# Substitutions in a minibinder against a TupA-like protein

The target is a teichuronopeptide biosynthesis TupA-like protein from Actinomycetes, possibly a single domain of it: MNRHVKKAGSIVVSRLPLRLRRELLYFRYFRRPIAKHPVTFLDKIQWRVLHDRRQIIAIGGDKLAMKAHATSASSAKVPETIWQGEGIADILDVDWGCEWVLKPREGSGYLAFGSGPLRSSNVSVESVSQWKQMDQYKVQGEWAYGQSEPGYFLERRIPTPNGDSPNDLRFFVFDGTVRLVQTDTPRFDGVRRRFYTPEWEPLEVTQGLAQLAPPAPRPDRLEEMLRIATEIGAGYDFIRVDLYDVPDGIYFGEIPPYPTGGMGRYSDDEFDKWLGSFWTLPLSSKV

The starting design is an 82-residue helical minibinder: MTSAEEGKLKIAELFSTGQMTRRQLKDLYQAILEIYLDSKEIYKKLTDGEKRERYREYIDYLKEILEMMEEMLEATKGEPDD

The predicted pose of the binder on its target:
């Protein structure tokens, strides 16, 4: 980040006009203006951030809306929502009788989990209020994340062996066809990432600061996950579909509309062009 | 209204309503100026007509914003930065 942008602070930058924010950020990573006629996958993400205001894109900014979409569109298991509301004060002492995950409706990356009352798991009104201070729309200009109703929801925890975090697989769906699969393994010092063809052939492409993960075995349920991703992605020009492959079945994770905000540069520009070639941007309809 | 006009109006609004301090305006000005100057140096070396045209539009976009920010800083000369 430019030293002077750091000095101006994230709150000021988040209030700048969208084009200015995106052009400054993009130039920092790519040393060129955002393309007027996007060809690469990442440049088509810029077009979406700058111009795409369709309701189907807004679904990806709202965790409850995306669960409803996955339920209606696919055979994926969707974690049961057992409560939702604007605040948690009235439910701190409720015993749900199950393992649960508490999430903010808007945003990403914040959760709490437990198996008894929220209060017994050190969850309080104050502790969850801090989650609301992160606004991806205001910081990155990613419009969909500003379209959610504010609030929280509680869902049943996805069953995993020994309570481990579920493995996720990320499917890039273009006009109803999966063209790329991504796996991420979080680590304390970053992310290990590997891309695969839909046939599970590992690709030698890195992205941003992520380290290249060693190839993993082909999942036994790959064909089922490809079908589910296609079902969830139907009706999108492009969407990424994140699924969990656990012993109990295939669970829906997320449908993020702006992978890496379009700023995660690939180690191979030809890969970016190749991936982008599957994405036909929607025609501008003038109304 | 052009995207440059939209950008200028929004920055002026943030500054006039106190949502942006004079120090923050100065820091933002320097950030944009650095990118503008870097873009001009790259532009001088470009030979591809399509890329040159895109850079020219970009440079002109940044220049309009910088000129308005210069006017705002001059108009508030001597006022506290914070």
């Amino acid at each position: 980040m430019n030293r002077h942008v750091k000095k101006a602070g994230s709150i000021v930058v988040s209030r700048l006009p969208l084009r200015l924010r995106r052009e400054l950020l993009y130039f920092r990573y790519f040393r060129r203006p955002i393309a007027k006629h996007p060809v690469t996958f990442l440049d088509k993400i810029q077009w979406r951030v700058l111009h795409d205001r369709r309701q189907i894109i807004a679904i990806g900014g709202d965790k409850l809306a995306m669960k409803a979409h996955a339920t209606s569109a696919s055979s994926a298991k969707v974690p049961e929502t057992i409560w939702q509301g604007e605040g948690i004060a009235d439910i701190l002492d409720v015993d749900w009788g199950c393992e649960w995950v508490l999430k903010p409706r808007e945003g990403s990356g914040y959760l709490a989990f437990g198996s008894g009352p929220l209060r017994s798991s050190n969850v309080s009104v104050e502790s969850v209020s801090q989650w609301k201070q992160m606004d991806q729309y205001k910081v990155q200009g990613e419009w969909a994340y500003g379209q959610s109703e504010p609030g929280y929801f509680l869902e049943r925890r996805i069953p995993t062996p020994n309570g481990d975090s579920p493995n996720d697989l990320r499917f890039f769906v273009f006009d109803g066809t999966v063209r790329l699969v991504q796996t991420d393994t979080p680590r304390f010092d970053g992310v290990r990432r590997r891309f695969y063809t839909p046939e599970w052939e590992p690709l030698e492409v890195t992205q941003g600061l992520a380290q290249l993960a060693p190839p993993a075995p082909r999942p036994d349920r790959l064909e089922e996950m490809l079908r589910i991703a296609t079902e969830i992605g139907a009706g999108y020009d492009f969407i990424r579909v994140d699924l969990y492959d656990v012993p109990d079945g295939i669970y829906f994770g997320e449908i993020p509309p702006y992978p890496t905000g379009g700023m995660g540069r690939y180690s191979d520009d030809e890969f970016d062009k190749w991936l982008g070639s599957f994405w036909t941007l929607p025609l501008s309809s003038k109304v | 209204m052009t995207s440059a006009e939209e950008g200028k109006l929004k920055i002026a609004e943030l500054f006039s309503t106190g949502q942006m301090t004079r120090r923050q305006l100065k820091d933002l000005y320097q950030a944009i100026l650095e990118i503008y100057l870097d873009s001009k140096e790259i532009y001088k070396k470009l030979t591809d007509g399509e890329k040159r045209e895109r850079y020219r539009e970009y440079i002109d976009y940044l220049k309009e914003i910088l000129e308005m920010m210069e006017e705002m800083l001059e108009a508030t000369k001597g006022e506290p930065d914070d």

The site lies near the target's N-terminus, where helices and loops present a hydrophobic surface including Val12, Leu16, Leu20, Leu24, Phe27 and Pro33. Glu23 and several arginines sit around it. The binder covers this surface with helices 2 and 3, while helix 1 reaches target Arg15 and Pro17.

All structures and outcomes here are computational predictions, and none is an experimental measurement. Each variant is built on and compared with the template, the best design so far, and substitutions always refer to the binder.

## 1. L14K/Y58T

L14K/Y58T is predicted to be very harmful. In the template, binder Leu14 rests against target Arg15, and binder Tyr58 lies among target Glu23, Phe27 and Pro33. The variant cannot be placed reliably on the target. Lost nonpolar contact is a plausible cause, but either substitution could be responsible.

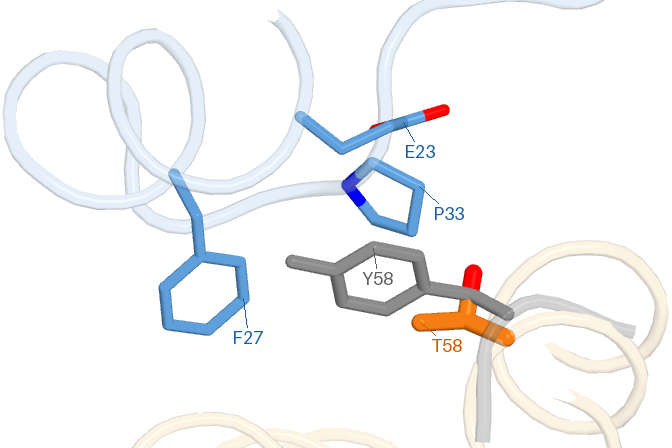
Y58T laid onto the template's pose near target Glu23, Phe27 and Pro33, with the old side chain gray, the new one orange and target residues blue. Only one of the repeated predictions is pictured each time, with dashes for its possible hydrogen bonds; a bond that most other predictions lack is treated as absent in the text.

## 2. I42D

The predicted effect of I42D is neutral, and the template stays. Ile42, on binder helix 2, only grazes target Phe27 and Arg31, whereas aspartate forms a salt bridge with that arginine. Binder Glu57 also switches partners, from target Arg19 to Lys36. The new ion pair may simply repay the cost of desolvating its charges.

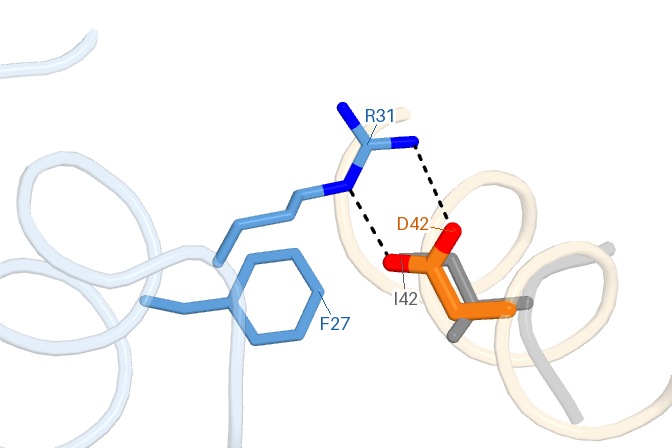
I42D beside target Phe27 and Arg31.

## 3. Y55F

Y55F is superior by the score and becomes the template. Removing this hydroxyl from helix 3 costs a hydrogen bond to the backbone of target Arg31, but the ring stays against target Arg32 and Pro33. Elsewhere, binder Ile11 gains contact with target Leu16, while binder Ile32 and Glu57 let go of target Leu20 and Arg19, respectively. The ring seems to be the useful part, and without the hydroxyl the binder may settle more comfortably.

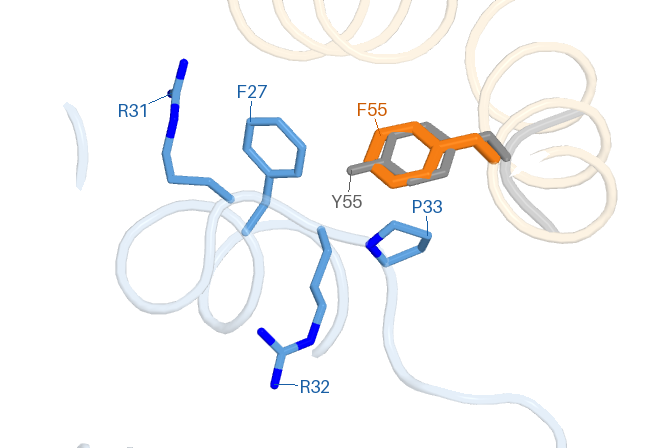
Y55F with target Phe27, Arg31, Arg32 and Pro33.

## 4. E57A

For E57A, the predicted effect is strongly negative. Binder Glu57, on helix 3, makes only glancing contact with target Lys36, yet the alanine variant has no dependable bound arrangement. Losing a negative charge near a basic surface may matter, but the contacts do not explain so large a drop.

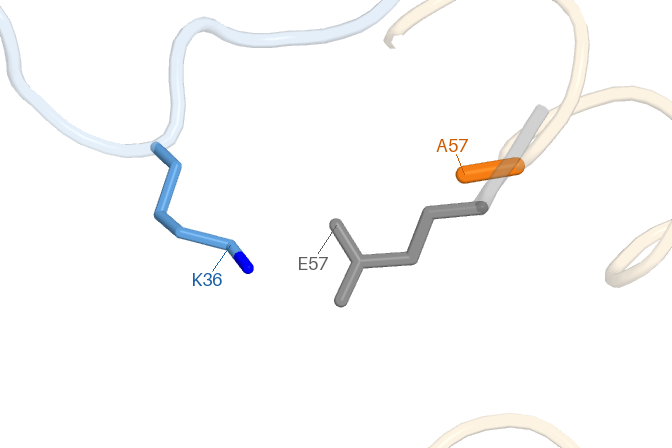
E57A near target Lys36.

## 5. A31Y/R54D

A31Y/R54D is predicted to be helpful, and both substitutions are carried forward. On binder helix 2, Ala31 touches target His4 and Val5, whereas Tyr31 reaches target Val13, Leu24 and Arg28. The pose shifts, and binder Asp27 and Gln30 leave target Lys7 and His4.

On helix 3, binder Arg54 has a salt bridge to target Glu23, contact with Pro33 and a hydrogen bond to the Ile34 backbone, though it sits near the like charge of target Arg19. The aspartate merely skims target Pro33 and Lys36. The tyrosine's broader packing may outweigh these losses, but the two substitutions are not tested separately.

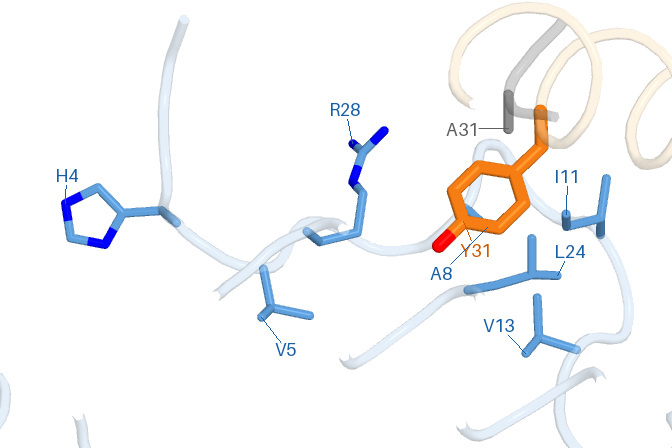
A31Y with target residues including His4, Val5, Val13, Leu24 and Arg28.

## 6. D38E

D38E is predicted to be harmless, but brings no gain and is not kept. Either acid on helix 2 lies against target Phe27 and forms a salt bridge with target Arg31. The flexible arginine probably accommodates the extra methylene.

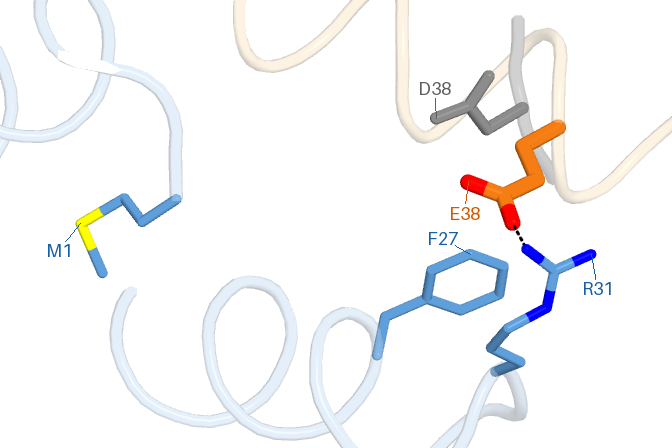
D38E with target Met1, Phe27 and Arg31.

## 7. Q24Y

By the score, Q24Y is about level with the template, which is retained. Binder Gln24, early in helix 2, contacts target Val12, while the tyrosine only brushes target Ile11. The glutamine's contact therefore looks dispensable, and the ring finds little to replace it.

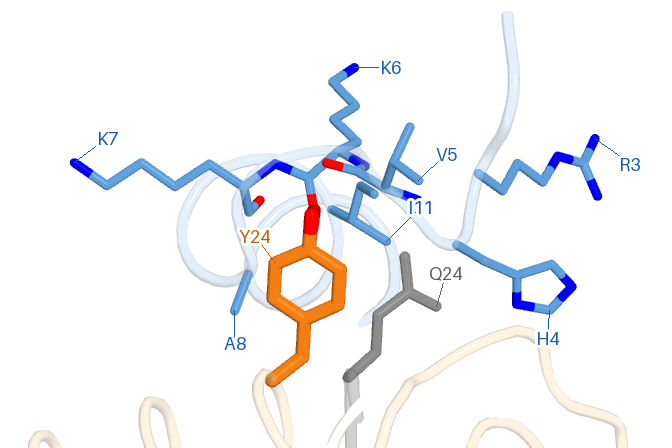
Q24Y with the target segment from Arg3 to Ala8, plus Ile11.

## 8. Q19D

Q19D is inferior by the score. This binder loop residue hydrogen-bonds to target Arg15 through its backbone, both before and after the substitution. An acid near an arginine might look attractive, but no salt bridge appears, and the contacts leave the decline unexplained.

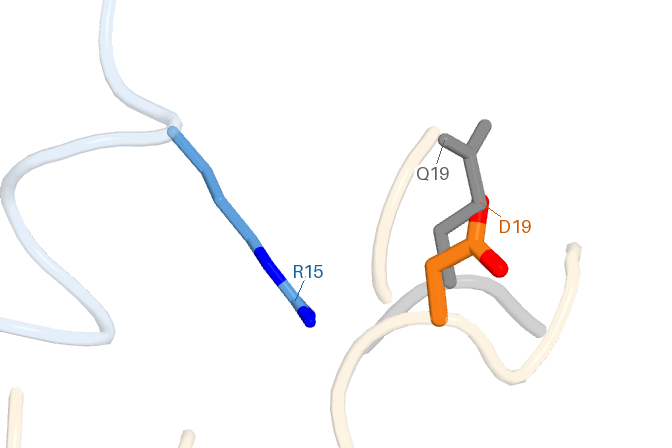
Q19D next to target Arg15.

## 9. Q24W/D27L

The predicted effect of Q24W/D27L is negative by a wide margin. Binder Trp24 keeps the contact with target Val12 and adds Ala8 and Gly9. Binder Asp27 lightly touches target Gly9, while its leucine replacement finds no consistent partner. Trading an acid for an unpartnered hydrophobic group may be costly, or the indole may fit awkwardly. Either way, extra contact does not ensure a better design.

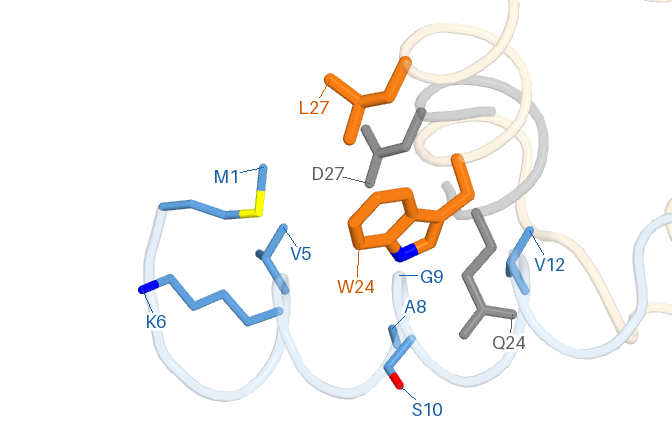
Q24W/D27L with target residues including Ala8, Gly9 and Val12.

## 10. D54R/Y61M

D54R/Y61M has a positive predicted effect and gives the next template. Restored binder Arg54 regains its salt bridge to target Glu23 and its hydrogen bond to the target Ile34 backbone. It also lies along target Pro33 and Lys36, although Arg19 is again close. Further along helix 3, methionine takes over the tyrosine's contact with target Leu20. The recovered polar interactions are the more visible explanation, but Met61 may contribute too.

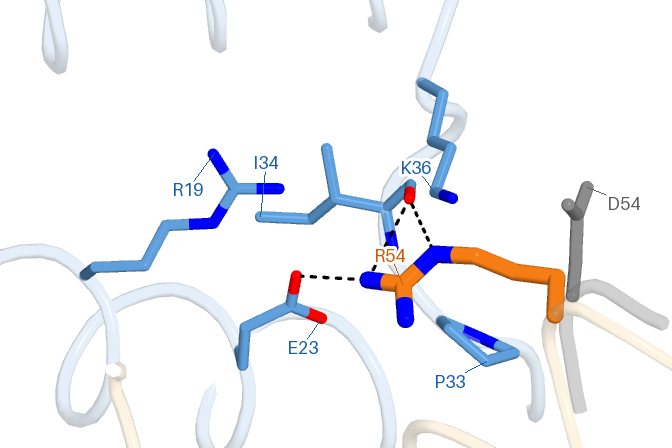
D54R among target Arg19, Glu23, Pro33, Ile34 and Lys36.

## 11. E34L/R54Y

E34L/R54Y is predicted to be harmful. On helix 2, leucine exchanges binder Glu34's salt bridge with target Arg28 for contact with target Met1 and Val5. Binder Tyr54 still meets target Pro33 and Lys36, but lacks the arginine's salt bridge and hydrogen bond. Binder Gln24 gains a hydrogen bond to target Arg15, while binder Asp38 loses packing against target Arg31. Nonpolar contact seems a poor replacement for at least one of the two ion pairs.

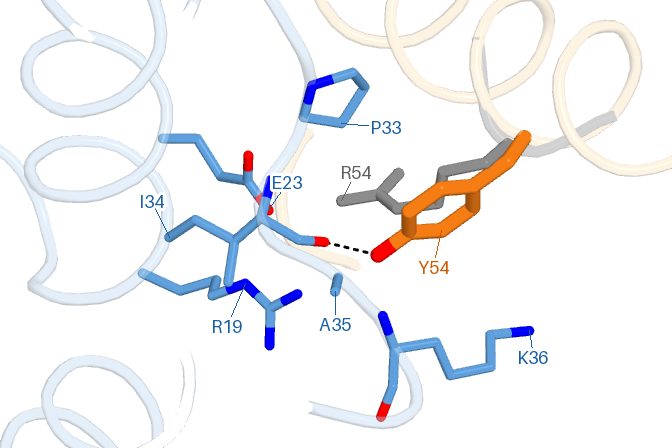
R54Y with target Arg19, Glu23 and the loop from Pro33 to Lys36.

## 12. I11K/L14F

I11K/L14F is far inferior by the score. Binder Ile11 and Leu14 rest on target Leu16 and Arg15, respectively, and neither replacement holds a stable contact. Binder Glu6 also leaves target Pro17, although binder Ile42 gains target Phe27. Helix 1 appears to loosen, perhaps because lysine suits a leucine neighbor poorly or because the phenyl ring does not fit.

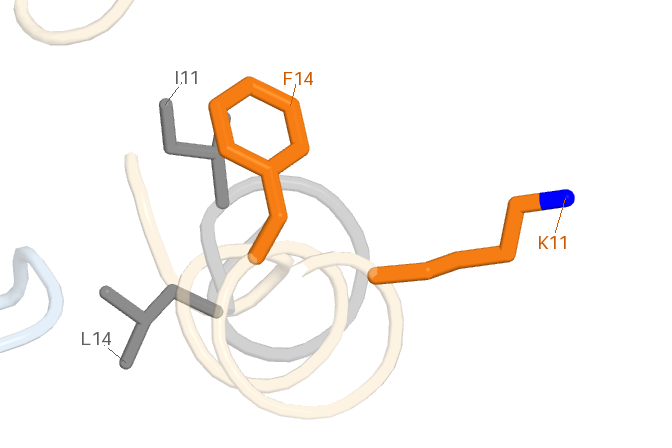
I11K/L14F, with the old binder laid onto the new pose and no target residues drawn.

## 13. S39L/I65Y

S39L/I65Y is predicted to be severely harmful. Both larger side chains keep their partners: target Phe27 for position 39 on helix 2, and target Leu20 for position 65 on helix 3. Binder Ile42 picks up target Phe27, but binder Glu6 and Lys10 lose target Pro17, and binder Tyr31 loses target Val13. These losses suggest that added bulk at one or both positions disturbs how the helices sit.

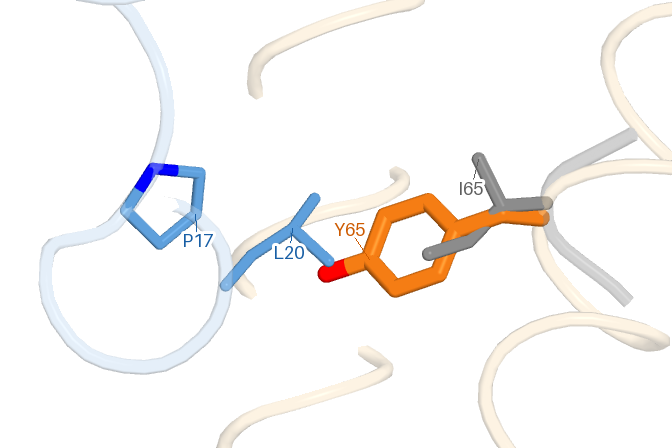
I65Y near target Pro17 and Leu20.

## 14. L14A/M61L

With L14A/M61L the predicted effect is negative, so the template stands. Binder Ala14 still touches target Arg15, albeit with a smaller side chain, while binder Leu61 scarcely reaches target Leu20. Methionine's longer, unbranched chain may span that gap better, though the truncation at position 14 could also account for the result.

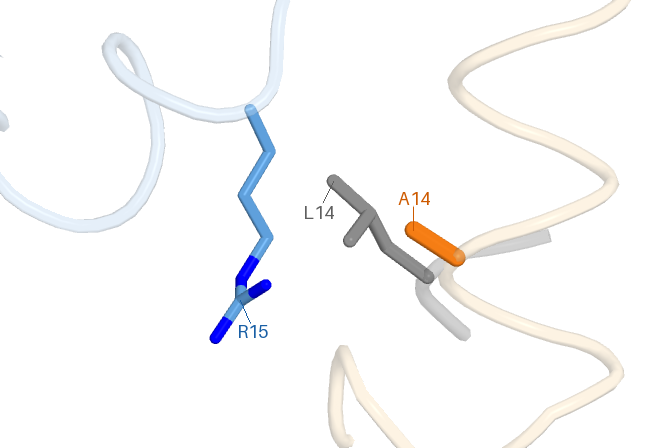
L14A beside target Arg15.

## The final design

Variant 10 is the best overall and is far superior to the start by the score. Its net substitutions are A31Y/Y55F/Y61M, since position 54 returns to arginine.

Final sequence: MTSAEEGKLKIAELFSTGQMTRRQLKDLYQYILEIYLDSKEIYKKLTDGEKRERFREYIDMLKEILEMMEEMLEATKGEPDD

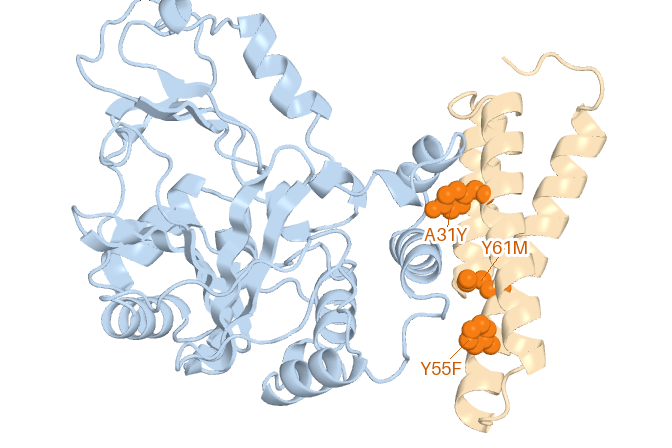
The final complex, with the target pale blue, the binder pale orange and the side chains that differ from the start as orange spheres.

## What this target wants from a binder

The predictions favor a hydrophobic center with well-placed aromatic rings. Binder Tyr31 covers target Val13, Leu24 and Arg28, while binder Phe55 and Tyr58 meet target Phe27 and Pro33. Only the preference for phenylalanine over tyrosine at 55 rests on a single substitution. Nonaromatic side chains complete the surface: binder Leu28, Ile32 and Ile35 along helix 2, Ile11 and Leu14 against target Leu16 and Arg15, and binder Met61 and Ile65 against target Leu20.

Around this center, the favored design pairs charges: binder Glu34, Asp38, Arg54 and Glu57 meet target Arg28, Arg31, Glu23 and Lys36, respectively. Either acid serves at 38, and the binder tolerates aspartate at 42 or tyrosine at 24 without gain.

The predictions argue against alanine at binder position 57 and aspartate at 19. On the less specific evidence of paired substitutions, they also disfavor putting lysine on helix 1's hydrophobic face, shrinking Tyr58, enlarging positions 39 and 65 together, shortening 14 and 61 together, and making the polar positions 24 and 27, or 34 and 54, jointly hydrophobic.